# Reshaping a minibinder along a nucleotidyltransferase strand

The binder covered an extended stretch near the target's N-terminus, the start of the following helix, and a neighboring loop. The target was a nucleotidyltransferase domain-containing protein from Actinomycetota.

Target sequence: MRRIKSSGSAKIISLDTKALREELEKMAGQLADQRDEVKAVYLIGSLARGDHTGFSDADILIILRDSDLNPIERIRTYIPYFDLPVGVDLLVYCDDEFNEILAQGNPMVEKMIRERQQLA

Starting 90-residue minibinder: QPPFNRTVNVDIDFGKDIPPGGEEALQIQIPRDPDDPDDVLILNVNVRVDEDDGSVSMDVRQDQPDIDVRYTASVSRDDDGRVHVDLRVQ

In silico complex, binder last:
Amino acid sequence: MRRIKSSGSAKIISLDTKALREELEKMAGQLADQRDEVKAVYLIGSLARGDHTGFSDADILIILRDSDLNPIERIRTYIPYFDLPVGVDLLVYCDDEFNEILAQGNPMVEKMIRERQQLA
Amino acid sequence: QPPFNRTVNVDIDFGKDIPPGGEEALQIQIPRDPDDPDDVLILNVNVRVDEDDGSVSMDVRQDQPDIDVRYTASVSRDDDGRVHVDLRVQ
Repeated sequence: MRRIKSSGSAKIISLDTKALREELEKMAGQLADQRDEVKAVYLIGSLARGDHTGFSDADILIILRDSDLNPIERIRTYIPYFDLPVGVDLLVYCDDEFNEILAQGNPMVEKMIRERQQLA
Repeated sequence: QPPFNRTVNVDIDFGKDIPPGGEEALQIQIPRDPDDPDDVLILNVNVRVDEDDGSVSMDVRQDQPDIDVRYTASVSRDDDGRVHVDLRVQ
């Protein structure tokens, strides 16, 4: 997945992006299978855009049909599904929350829609 | 920022580490000054091998615009399918 190599005085940190995407798809599938409230799981951020580095984290967007959980409880509930040797940043919205922010013209949400790749 | 005052050759042999359809993202960290651990040149490289014809491509980016450095980079894939990156930084 991620490896550290040397070449002379240079340090090289490498990330197998195909392997990472495959593992993320597996984990997202397990999450969607085990949690009925999950509507969709997306890859976003630099990995989705393709401008990532050997040091990049995985940015994951989860859309829920609905939820009684607050944002902290959502992270605690869903982060265990993504146990990886790379960093994982998790954004969790209910569908109506996400659509409301989008309707307000939020540029971050507009960017997420353009770049997202569905994992589950 | 002072100019990068070293010549460093980085030779990376992937062998069979990047199969057809594969992608490897590299962050290459090159010390500018061995006595200052914060003084590192960073080059980011993405290498891809085409799934259909096995051709190799590479993209190199520098995220530190204040460091005056020149680099030349090449990537090749030989008849055995081994991928090799040669990067000269000056």

The binder's second strand paired with target K11, I13, L15 and T17 through backbone hydrogen bonds. Its first strand lay near target S7 to I12, while its third and fourth reached the target loop spanning G50 to F55. All structures and outcomes here came from computation, not measurement. Each round mutated the baseline, the best design so far.

## Round 1: N46H

After N46H, the binder was predicted to bind tighter. On the third strand, asparagine had only grazed target H52. Histidine packed against that residue and hydrogen-bonded to its backbone, although binder R61 lost its own bond there. A ring that can both pack and hydrogen-bond plausibly suited this loop. H46 was carried forward.

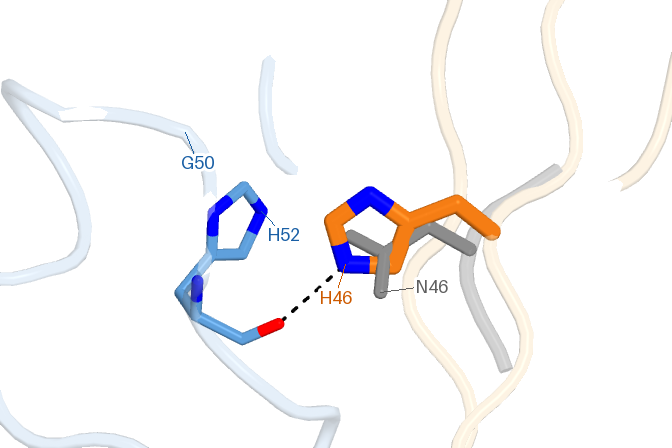
N46H beside target G50 and H52, with the old side chain gray, the new one orange and target residues blue. Each close-up shows one of several predicted models, with close polar atoms joined by dashes; the description keeps to bonds found in a majority of the models.

## Round 2: Q27S

Set against the baseline, Q27S was predicted to bind better. This second-strand position kept its backbone pairing with target I13, while serine added a hydrogen bond to the backbone of target G54 and packed on F55. Binder Q29 also settled against F55, though binder K16 lost a salt bridge to target D16. Replacing glutamine may have let the strand fit the loop better, so the new bond need not have been the cause. S27 was retained.

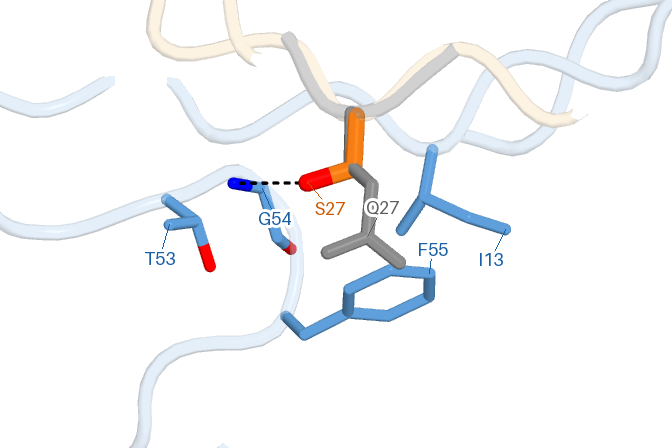
Q27S near target I13, T53, G54 and F55.

## Round 3: D13N+D17V+E23Q+R61Q

According to the structural model, D13N+D17V+E23Q+R61Q decreased binding. Binder E23, on the second strand, had paired with target T17 and hydrogen-bonded to H52; glutamine bonded to the backbone of target G50 instead. Loop position 13 lost its bond to target K5, and positions 17 and 61 lost their glancing contacts. No single mutation could be blamed.

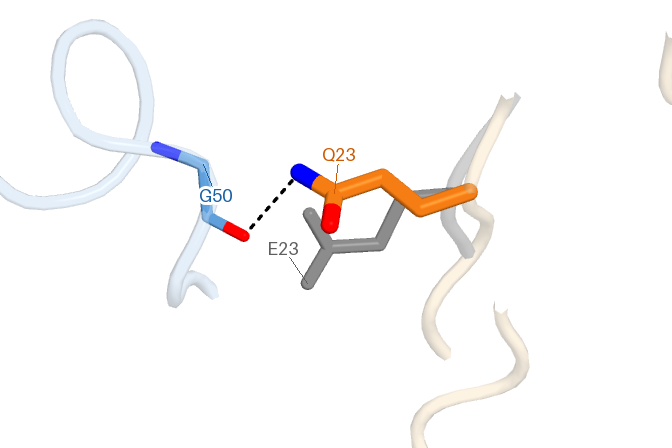
E23Q near target G50, with the old binder superposed on the new pose.

## Round 4: E23K

E23K gave a worse predicted binder. Lysine bonded to the backbone of target R49, abandoning T17 and H52, while neighboring binder E24 lost its links to target R3 and S14. Reversing the charge near target arginines may have unsettled this end of the strand.

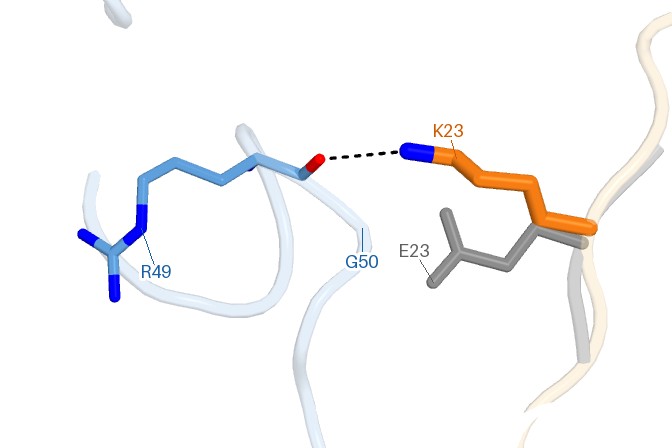
E23K near target R49 and G50, with the old binder superposed on the new pose.

## Round 5: D11L+E23D+E24L+I28T

With D11L+E23D+E24L+I28T in the binder, predicted affinity fell sharply. No reliable bound arrangement emerged, so new contacts could not be read. In the baseline, D11 had bonded to target S7, E23 to T17, and E24 to R3 and S14, while I28 had packed on target I12. Disturbing so much of both strands together was probably too costly.

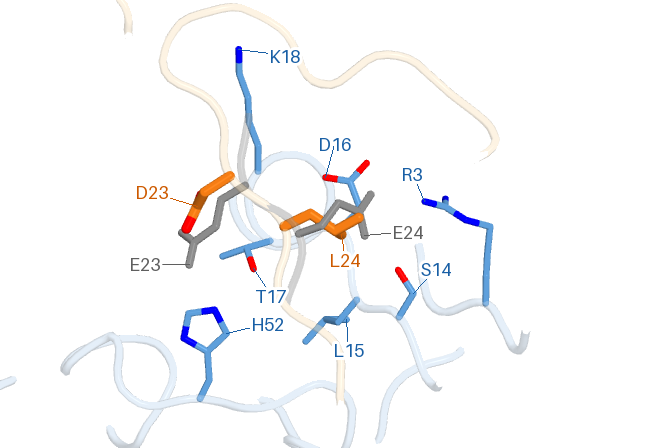
E23D+E24L superposed on the earlier pose, near target R3, S14 to K18, and H52.

## Round 6: N9L+D11E+E23V+I28R

After N9L+D11E+E23V+I28R, the binder was expected to bind far more loosely, and its placement was uncertain. Binder N9 and D11 had lain by target S7. Valine removed the carboxylate at position 23, and arginine put a charge where I28 had met target I12. Either change could have hurt, but neither was isolated.

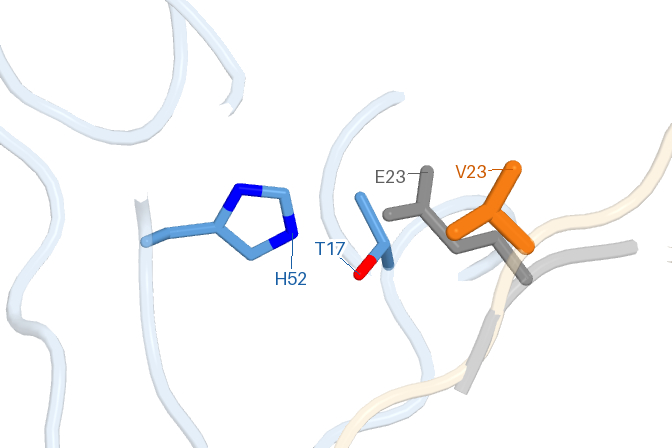
E23V superposed on the earlier pose, near target T17 and H52.

## Round 7: D11V

The D11V variant's computed binding was inferior to the baseline's. Valine preserved the first strand's backbone bond to target S7, yet binder E23 lost target T17, and binder P20 lost target K18. The local contacts did not explain these distant losses.

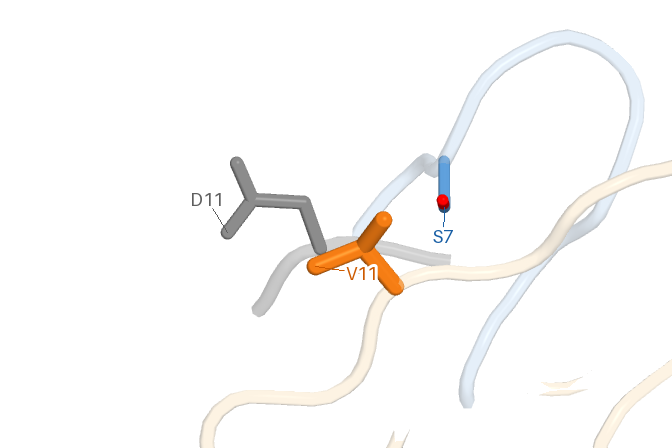
D11V beside target S7.

## Round 8: Q29W

In the structural model, Q29W weakened binding. Backbone pairing with target K11 survived, but tryptophan packed on target I13 instead of F55, and binder S27 lost F55 too. The bulky ring apparently disrupted packing around that phenylalanine.

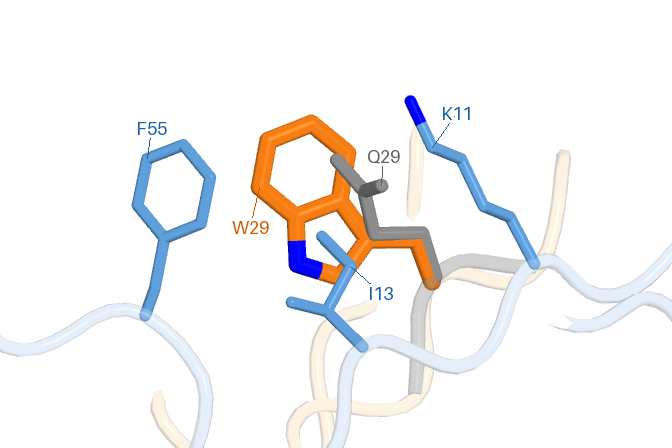
Q29W near target K11, I13 and F55.

## Round 9: I12F+D17R+E24Q+L26Q

I12F+D17R+E24Q+L26Q made a far worse predicted binder, with no dependable docked structure. Binder I12 and L26 had both packed on target I12; one became bulkier and the other polar. Binder E24 also lost the charge that had paired with target R3, and loop position 17 reversed its charge near that arginine. Damage to the hydrophobic patch was one plausible cause.

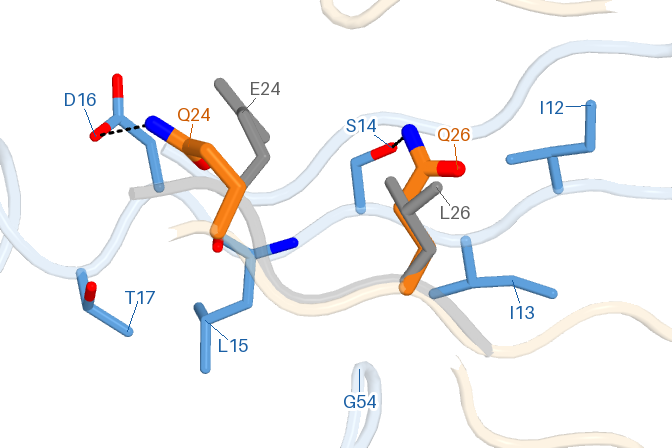
E24Q+L26Q near target I12 to T17 and G54.

## Round 10: I18E+P19K+D33P+E51D

When I18E+P19K+D33P+E51D entered the binder, predicted affinity rose. All four were loop positions without steady target contacts. Afterward, binder K19 brushed target K18 and E22, and binder D51 brushed K18. The first strand also shifted: V8 packed on target A10, N9 bonded to S7, and D11 switched from S7 to K5. The packing between the two I12 residues was lost, as was the salt bridge from binder E24 to target R3. Altered loop shape may have improved the fit, though no mutation could be credited alone. All four joined the baseline.

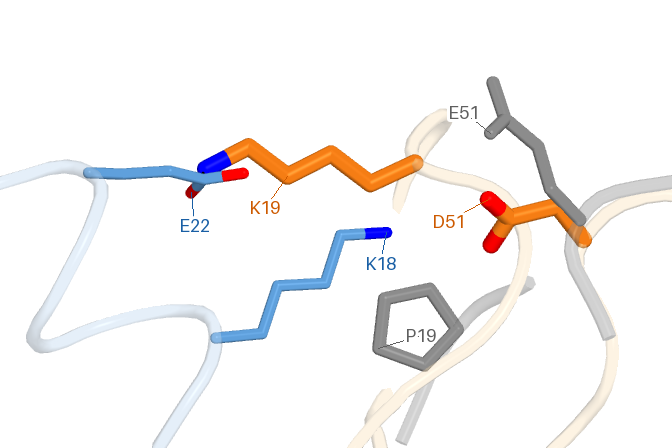
P19K+E51D near target K18 and E22, with the old binder superposed on the new pose.

## Round 11: S27L

After S27L, the binder was predicted to bind about as before. Leucine kept the pairing with target I13 but traded the G54 bond and F55 contact for packing on T53; binder Q29 also lost F55. Hydrophobic contact may have compensated, suggesting that serine's hydrogen bond was replaceable. S27 stayed.

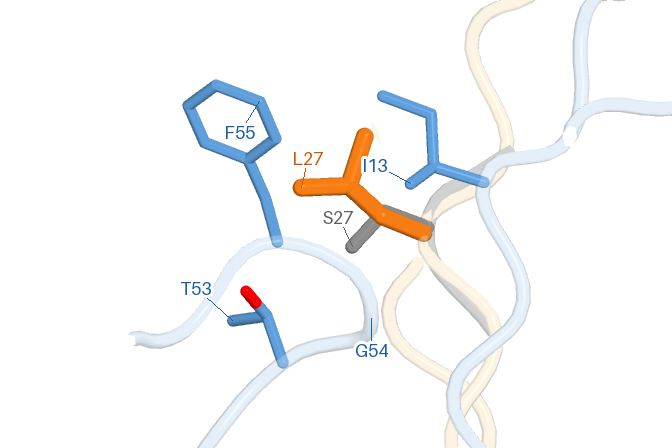
S27L near target I13, T53, G54 and F55.

## Round 12: P31Q

Compared with the baseline, P31Q was indistinguishable in predicted binding. Proline, late in the second strand, had packed on target S9, whereas glutamine made no lasting contact. Binder V8 also lost target A10, and binder R61 lost its bond to target D51. These contacts appeared dispensable here, but the mutation was not adopted.

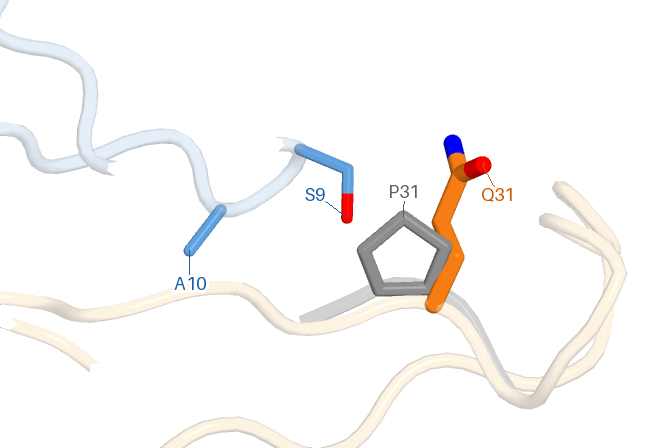
P31Q near target S9 and A10.

## Round 13: N9Q+E23M+Q29K+R61M

According to the model, N9Q+E23M+Q29K+R61M reduced binding. Positions 9, 23 and 29 kept their backbone bonds, and K29 still packed on target F55. However, M23 could not form the salt bridge that E23 made with target R21 in this baseline. M61 lost the bond to target D51, and binder H46 stopped packing on target H52. These losses probably outweighed binder E24's regained salt bridge to target R3.

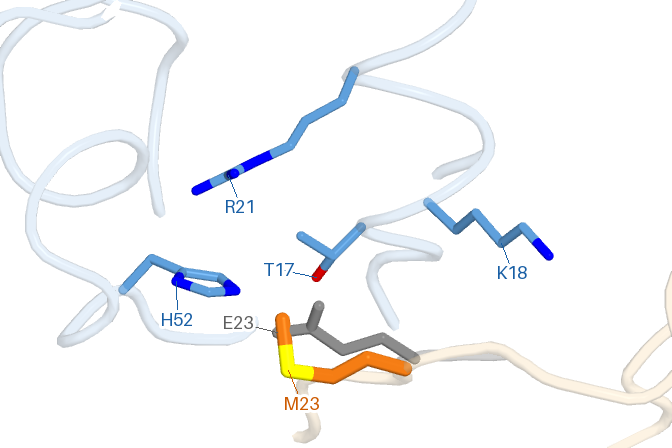
E23M near target T17, K18, R21 and H52.

## Round 14: I42T

I42T brought no appreciable change in predicted binding. The smaller, more polar threonine gave up the third strand's packing on target F55, while binder V8 gained contact with target I12. Either the lost contact mattered little or the gain offset it. The baseline kept I42.

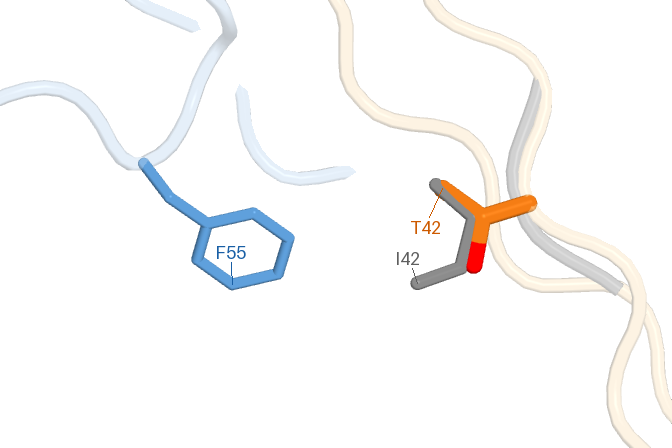
I42T beside target F55.

## Round 15: A25L

Putting A25L into the binder lowered predicted affinity steeply and left no trustworthy pose. Alanine had paired with the backbone of target L15 while its methyl group packed on T53. Leucine probably could not fit between the target's strand and loop without disrupting that pairing.

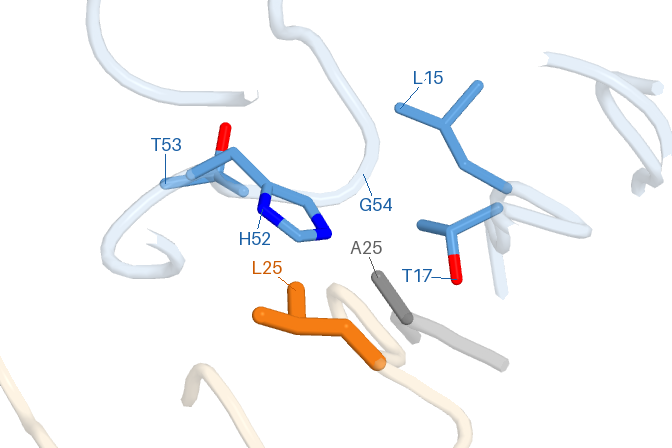
A25L superposed on the earlier pose, near target L15, T17, H52, T53 and G54.

## Round 16: P31M

After P31M, the binder was predicted to bind more loosely. Methionine only skimmed target S9, and binder R61 lost target D51, although binder E24 regained target R3. Glutamine had incurred similar losses without penalty, so the contacts did not explain the difference.

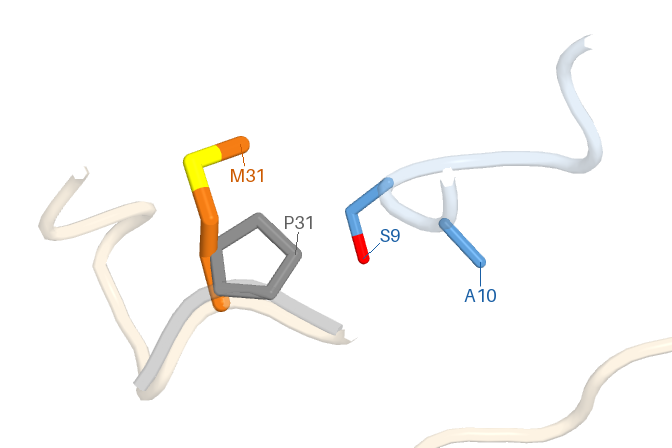
P31M near target S9 and A10.

## The resulting design

The best design came from round 10 and carried I18E+P19K+Q27S+D33P+N46H+E51D. It was predicted to bind far better than the start, with a confidently modelled interface.

Final sequence: QPPFNRTVNVDIDFGKDEKPGGEEALSIQIPRPPDDPDDVLILNVHVRVDDDDGSVSMDVRQDQPDIDVRYTASVSRDDDGRVHVDLRVQ

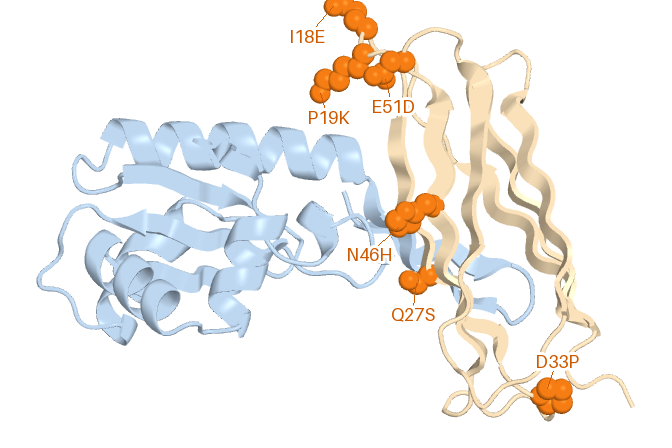
The final complex, with the target pale blue, the binder pale orange and side chains that differ from the start as orange spheres.

## What this target wants

The predictions favored a binder strand whose positions 23, 25, 27 and 29 paired with target T17, L15, I13 and K11. Position 25 favored small alanine over leucine. Position 23 favored glutamate, within reach of target R21: every variant replacing it fared worse, although only lysine was tested alone. Position 27 favored serine over glutamine and accepted leucine equally well, while position 29 favored glutamine over bulky tryptophan.

Around this strand, the models favored histidine at binder position 46 against target H52, and the loop residues E18, K19, P33 and D51 as a set. Hydrophobic binder L26 and I28 covered target I12 and seemed worth preserving, though they were changed only in combinations. Binder position 42 tolerated threonine, and position 31 tolerated glutamine but not methionine. The predictions argued against valine at position 11, positive charge at 23 and, most strongly among single mutations, added bulk at 25.